Biochemist: The target is WbuC, a cupin-fold metalloprotein from Bacteroidales, or possibly one domain of it. The binder is an 80-residue minibinder.

Target: MEFDKEFLGKLLEQAMENPRLRQNFDLRTSSADTSQRMLNALQPQTEVSIHRHEKTAETVICLVGKLEEIIYEEVNEYVHEATSCCDDVIRQKSFKEVSRQVLSPAEGKFGIQIPAGAWHTINVIEPSVIFEAKDGAYNEFGNTTDKK

Starting design: QQNRNADGGLSPEMERLLQQHRRQNHRQEREFERLKRQYEQLMRQARRQGGMTPAQRRRERRLRRQLNQLVRENPSLVDV

Predicted complex (target, then binder):
């Protein structure tokens, strides 16, 4: 099976019709395959939460389109705001952007390695298809307490 | 003027494969969202009660196992 323009274009059409504005194509040989790898077609306005994979790095290669990979650092801020009603102590987790990398094959920017445990998300600028790979065996049933 | 018109598109076999994959993915997405809503409802109820009963803890375990099974079958159900 070849990942040519027609194939990737079809995935992008499916992504446009999906309420999530994305469409994966699983490249594993079975659900027991310990090498997580897929194509992910992404339309602008798709919503991706800030998330992390605690034990695995992730390789992302952009095959078509343009997007940003954004890496964050978790910051615990205590926001105390006593208004008219009560004296509240609010513990708030927030994220501070620490890097932002454009991926765009047309601009010669093809991929990024995201370190294990790094909080990250994407911002899709143009309809894009990416290849993603990470180690899946350790996280298959175990440490799935990632923040969504 | 579009490349799709000139190229004629994908082979019929590849079209069927992509459509089957899309249908399976969509079924998995719907089931994941259904279970996720049940899990979130259970968690909201537990927060209102200040904890979970033994029955609720068993249900939480079952829902988490089902959600994890779906993720194993389709990793794209969670953010990548």
């Amino acid at each position: 099976m070849e990942f040519d323009k027609e194939f990737l274009g079809k995935l992008l059409e499916q992504a446009m019709e999906n309420p999530r504005l994305r469409q994966n194509f699983d490249l594993r040989t079975s659900s027991a395959d310990t090498s997580q790898r897929m194509l992910n077609a992404l339309q602008p306005q798709t919503e991706v939460s800030i998330h992390r994979h605690e034990k695995t790095a992730e390789t992302v290669i952009c095959l078509v389109g343009k997007l940003e990979e954004i890496i964050y650092e978790e910051v615990n801020e205590y926001v105390h705001e006593a208004t008219s009603c009560c004296d509240d102590v609010i513990r708030q987790k927030s994220f501070k952007e620490v890097s932002r990398q454009v991926l765009s094959p047309a601009e010669g920017k093809f991929g990024i390695q995201i370190p294990a445990g790094a909080w990250h998300t994407i911002n899709v600028i143009e309809p894009s298809v990416i290849f993603e790979a990470k180690d899946g065996a350790y996280n298959e049933f175990g440490n799935t307490t990632d923040k969504k | 003027q579009q490349n799709r018109n000139a190229d004629g598109g994908l082979s019929p076999e590849m079209e069927r494969l992509l459509q089957q994959h899309r249908r399976q993915n969509h079924r998995q997405e719907r089931e994941f969202e259904r279970l996720k809503r049940q899990y979130e409802q259970l968690m909201r109820q537990a927060r209102r009660q200040g904890g979970m009963t033994p029955a609720q803890r068993r249900r939480e375990r079952r829902l988490r196992r089902q959600l994890n099974q779906l993720v194993r079958e389709n990793p794209s159900l969670v953010d990548v």

Where does the binder sit?

Structural biologist: Its first helix lies along the target's N-terminal helix and the strand around target Asn24. Its tail reaches toward target His51. The structures here are models, so every effect on binding is computed rather than measured.

Biochemist: Binder Arg22, in the first helix, touches target Gln14 and forms a salt bridge with Glu17. Binder Pro75, in the tail, rests against target Arg28 and Met38. Is this binder improved by R22K/P75T?

Structural biologist: It appears not; predicted binding worsens. Lys22 keeps the salt bridge, but Thr75 only grazes the target. Losing proline's rigid ring may be the cost, though neither mutation is isolated.

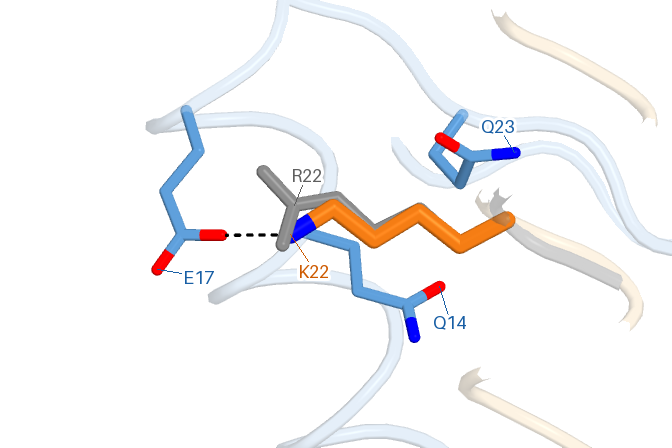
R22K near target Gln14, Glu17 and Gln23, with the old side chain gray, the new one orange and target residues blue. Throughout, dashed lines are the polar contacts of just the one model drawn; the discussion ignores those that don't recur across predictions.

Biochemist: Consider H21L/P75H, again replacing that proline. Binder His21 touches target Asn24 and Phe25 and hydrogen-bonds to the Asp26 backbone. Does this raise, lower or preserve binding?

Structural biologist: Lowers it sharply, by prediction. The mutant cannot be placed reliably, so there are no contacts to interpret. Leucine's side chain cannot hydrogen-bond, but either mutation could be responsible.

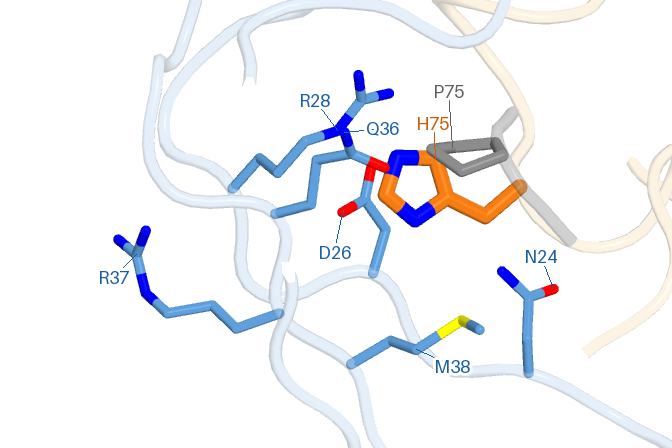
P75H near target Arg28, Gln36 and Met38.

Biochemist: N3R/H21Y/N74M changes binder His21 again, along with Asn3, which has no lasting contact, and Asn74, which hydrogen-bonds to target Asn24. Does it strengthen or weaken the complex?

Structural biologist: Weakens it greatly in the model. Arg3 stays free and Tyr21 bonds to target Asn24 and Asp26, but Met74 loses its bond. Binder Glu29 also lets go of target Asn18. The missing amide at 74 is a plausible cause.

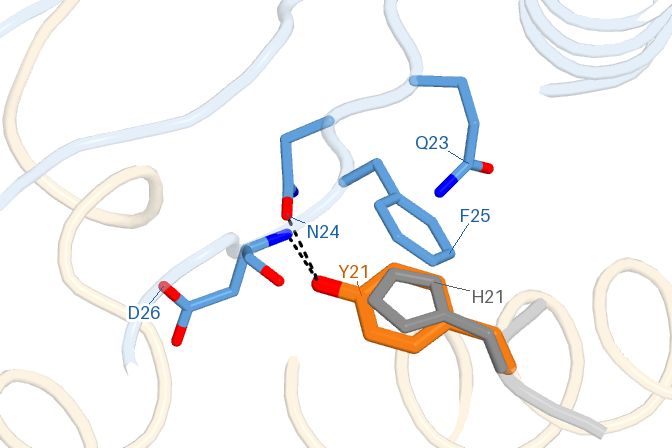
H21Y near target Asn24, Phe25 and Asp26.

Biochemist: Binder Glu15 forms a salt bridge with target Lys10. The terminal Val80 touches target Glu132 and bonds through its backbone to His51. Does E15L/V80P improve the binder?

Structural biologist: It appears so; predicted binding improves, making this the running best. Leu15 lies against target Lys10, presumably along its hydrocarbon stem. Pro80 keeps the His51 bond, adds one to His120 and meets Ile122. Its ring may steady the terminus, though the mutations share the credit.

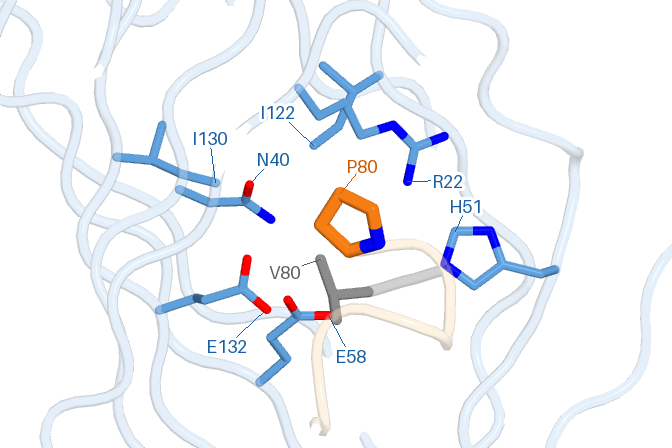
V80P near target His51, Ile122 and Glu132.

Biochemist: Consider N25M/E73L. Binder Asn25 skims target Asn18, Gln23 and Asn24, while binder Glu73, in the second helix, makes a backbone bond to target Arg28. What happens to binding?

Structural biologist: It is predicted to fall steeply. Both new side chains only brush the target, the Arg28 bond goes, and binder Asn74 releases target Asn24. Leucine may unsettle this polar stretch leading into the tail.

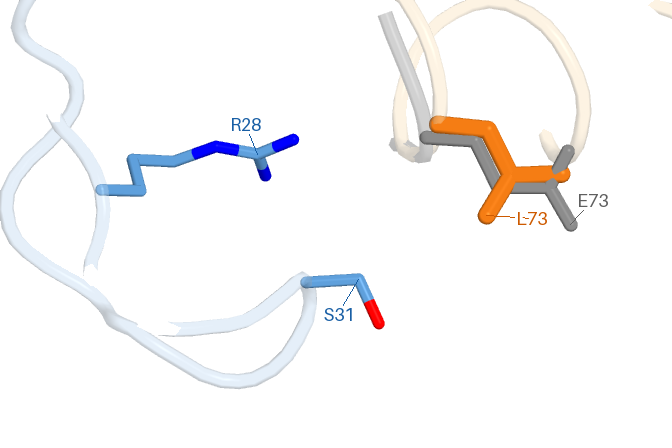
E73L near target Arg28 and Ser31.

Biochemist: Binder His21 still bonds to target Asp26, and binder Arg22 pairs with target Glu17. Does H21N/R22A strengthen or weaken the complex?

Structural biologist: Strengthens it, the prediction says, and this becomes the running best. Asn21 bonds to the target's Asn24 backbone and stays against Phe25. Ala22 touches target Gln14, giving up the salt bridge. Binder Asn25 now bonds to target Asn24 too, so smaller side chains may let the helix settle closer.

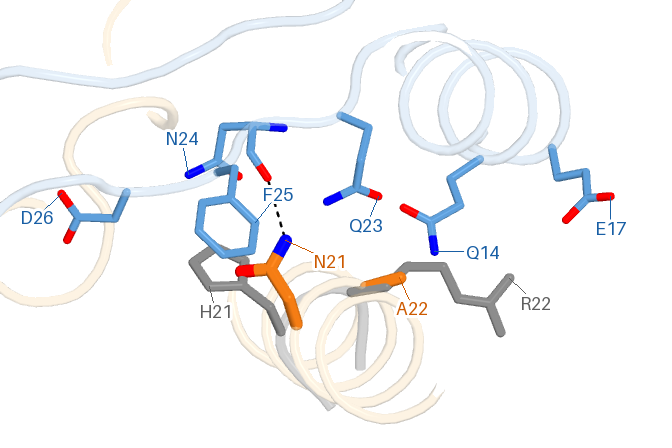
H21N/R22A near target Gln14, Glu17, Asn24 and Phe25.

Biochemist: Binder Arg4, in the opening loop, pairs with target Asp4, and binder Phe32 lies against target Phe141. Is R4E/F32R an improvement?

Structural biologist: It appears not; modelled binding is far worse. Glu4 has no partner, and Arg32 trades aromatic contact for a salt bridge with target Glu140. Binder Asn74 and Asp79 lose hydrogen bonds as well. Charge beside target Phe141 may shift the fit, or Glu4 may repel target Asp4.

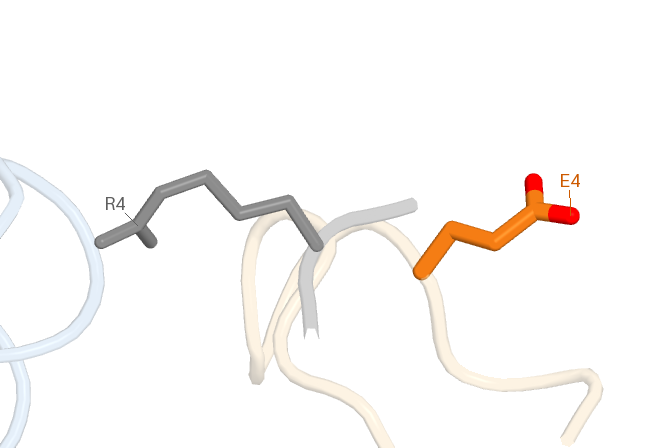
R4E, with the old binder laid onto the new pose and no target residue close enough to draw.

Biochemist: Consider R4N/E29D. Besides binder Arg4, it changes Glu29, which bonds to target Asn18 and pairs with Arg20. Does binding rise, fall or hold?

Structural biologist: It falls in the prediction. Asn4 loses the salt bridge. Asp29 keeps its partners, but binder Asn25 and Ser76 lose bonds to target Asn24. Perhaps the shorter acid pulls the helix out of position.

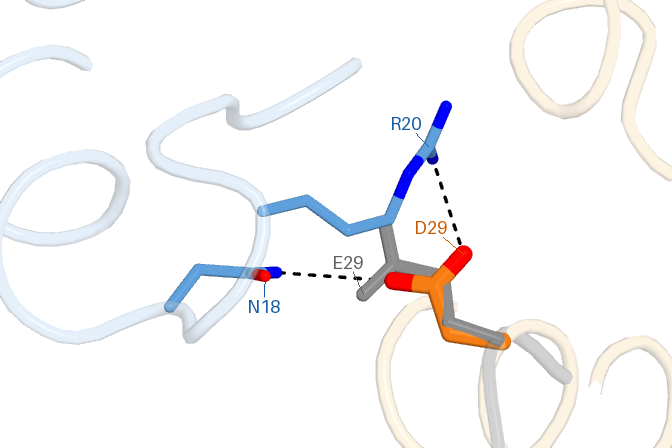
E29D near target Asn18 and Arg20.

Biochemist: R4I/R72K replaces binder Arg4 again, and Arg72, whose backbone bonds to target Arg28. Does it strengthen or weaken the complex?

Structural biologist: Neither, as far as the model can tell. Lys72 keeps the backbone bond, and Ile4 makes no lasting contact. The salt bridge at position 4 looks dispensable, which points toward F32R and E29D in the previous mutants.

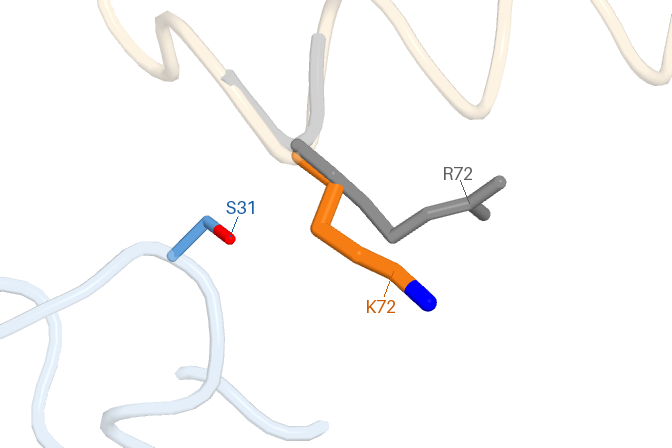
R72K near target Ser31.

Biochemist: Binder Gln1 grazes target Met1, and binder Met14 touches target Met1 and Phe7. Is the binder improved by Q1W/M14L?

Structural biologist: It appears not; predicted binding is about the same. Trp1 finds no partner. Leu14 loses target Met1 but still covers Phe7, which may be enough.

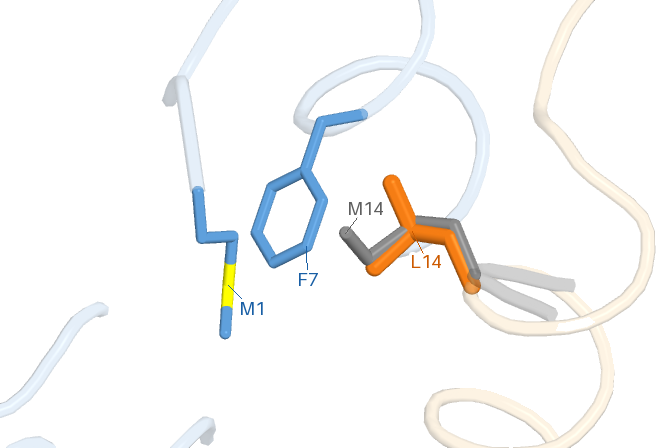
M14L near target Met1 and Phe7.

Biochemist: Consider Q2N/N25L. Binder Gln2 is unengaged, while binder Asn25 bonds to target Asn24. Does this raise, lower or preserve binding?

Structural biologist: Preserves it, by prediction. Asn2 stays free, and Leu25 swaps the hydrogen bonds for contact with target Gln23. This position seems to tolerate a nonpolar residue, making E73L the likelier problem earlier.

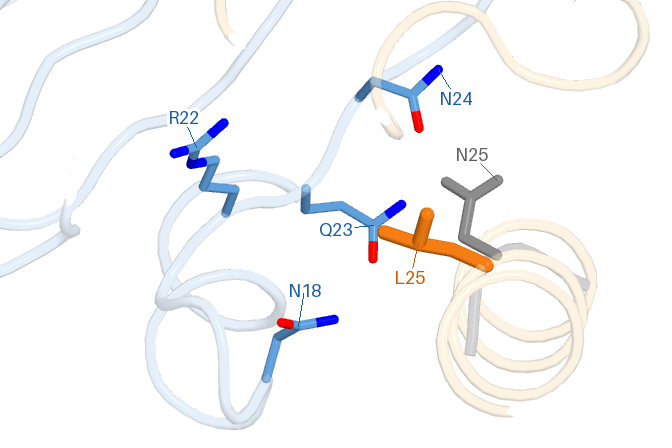
N25L near target Gln23 and Asn24.

Biochemist: Binder Leu10, just before the first helix, lies against target Glu6, Phe7 and Lys10. Binder Leu67, in the second, touches target Phe141. Does L10T/L67Y strengthen or weaken the complex?

Structural biologist: Weakens it in the model. Thr10 hydrogen-bonds to target Glu6 but leaves Phe7. Tyr67 still meets target Phe141, while binder Phe32 and Asn68 lose it. Reduced hydrophobic cover at either spot could explain this.

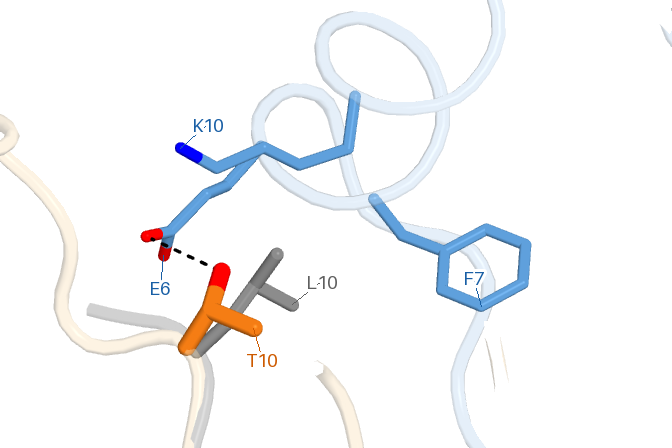
L10T near target Glu6, Phe7 and Lys10.

Biochemist: L67Q/D79I alters binder Leu67 again, plus Asp79 in the tail, which pairs with target Arg22, touches Val48 and bonds to Ser49 and His51. Is that an improvement?

Structural biologist: It appears not; predicted binding drops heavily. Gln67 leaves target Phe141, as does binder Tyr39. Ile79 touches target His51 and His53 but loses the salt bridge and hydrogen bonds. Each substitution probably mismatches its surroundings, one too polar and the other too greasy.

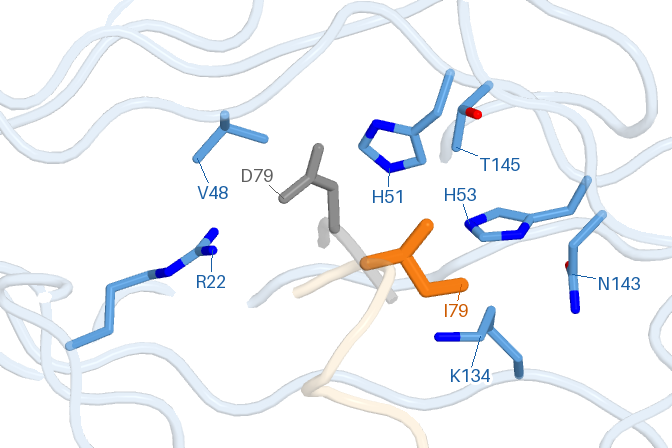
D79I near target Arg22, Val48, His51 and His53.

Biochemist: Consider N3Q/M14F/Q19E. Binder Asn3 is free, Met14 touches target Met1 and Phe7, and binder Gln19 skims target Gln14. Which way does binding go?

Structural biologist: Up, by prediction, so this is now the running best. Gln3 bonds to target Glu2 and Asp4, Phe14 covers target Met1 and Phe7, and Glu19 pairs with target Lys10. Longer reach, aromatic packing and charge pairing could each contribute.

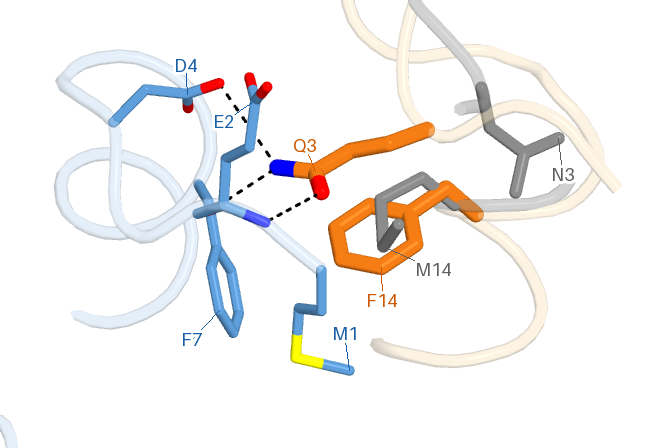
N3Q/M14F near target Met1, Glu2, Asp4 and Phe7.

Biochemist: Binder Asn21 bonds to the backbone of target Asn24 and touches Phe25, and binder Arg72 has its backbone bond to target Arg28. Does N21Q/R72S strengthen or weaken the complex?

Structural biologist: Weakens it greatly in the prediction. Gln21 keeps only target Phe25. Ser72 holds Arg28 and adds a backbone bond to target Tyr138, but binder Glu73 and Asn74 lose their bonds. Glutamine may be too long, or serine may rearrange the helix end.

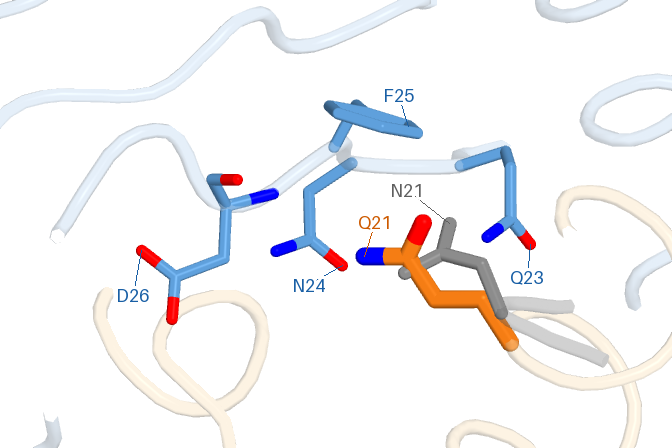
N21Q near target Asn24, Phe25 and Asp26.

Biochemist: Binder Phe14 covers target Met1 and Phe7, while binder Pro80 touches target Ile122 and bonds to His51 and His120. Is the binder improved by F14Y/P80R?

Structural biologist: It appears not; modelled binding worsens. Tyr14 keeps the same partners. Arg80 retains the backbone bonds but leaves target Ile122 for Met38 and Lys134, and binder Asp79 loses its His51 bond. A long cation beside lysine may fit poorly, though tyrosine's hydroxyl could also cost something.

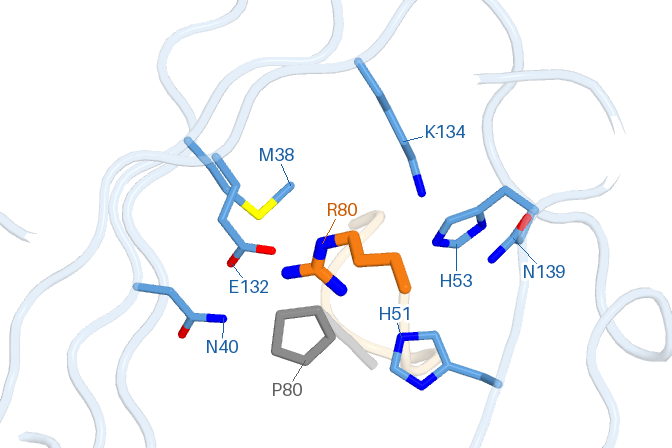
P80R near target Met38, His51 and Lys134.

Biochemist: Which design is best overall?

Structural biologist: The one carrying E15L/V80P, H21N/R22A and N3Q/M14F/Q19E. It is predicted to bind far better than the start, with a confidently modelled interface.

Final design: QQQRNADGGLSPEFLRLLEQNARQNHRQEREFERLKRQYEQLMRQARRQGGMTPAQRRRERRLRRQLNQLVRENPSLVDP

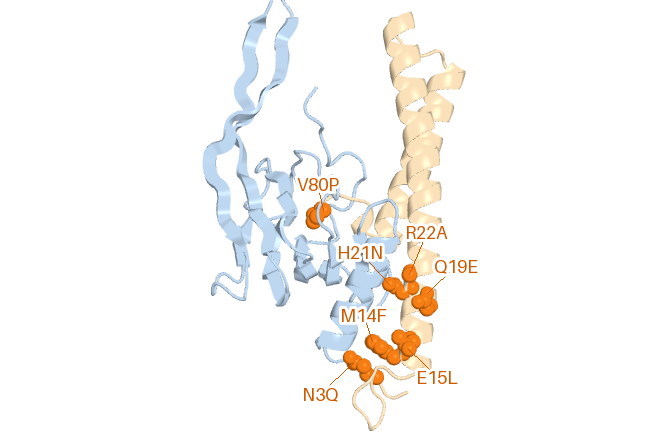
The final complex, with the target pale blue, the binder pale orange and side chains that differ from the start as orange spheres.

Biochemist: So what does this target want from a binder?

Structural biologist: The mutations came in groups, so single positions remain inferences. On the target's N-terminal helix, the predictions favor hydrophobic cover from binder Leu10, Phe14, Leu15 and Leu18, with Glu19 facing target Lys10. Target Phe141 likewise suits nonpolar neighbors, here binder Phe32, Tyr39 and Leu67.

The middle of the site favors well-fitted polar groups: binder Asn21, Asn74 and Ser76 at target Asn24, with a small residue at binder position 22. A full-length Glu29 suits target Asn18 and Arg20, while binder residues 72 and 73 hold target Arg28 through their backbones. In the tail, the models favor Pro75, an acidic Asp79 for target Arg22 and Ser49, and a compact Pro80 beside target Ile122.

Binder positions 1, 2, 4 and 25 look more forgiving. The predictions argue against greasy replacements at 73, 74 or 79, charged or strongly polar ones at 32 or 67, and arginine at 80. A new salt bridge or hydrogen bond appears to be a poor trade when it disturbs these anchors.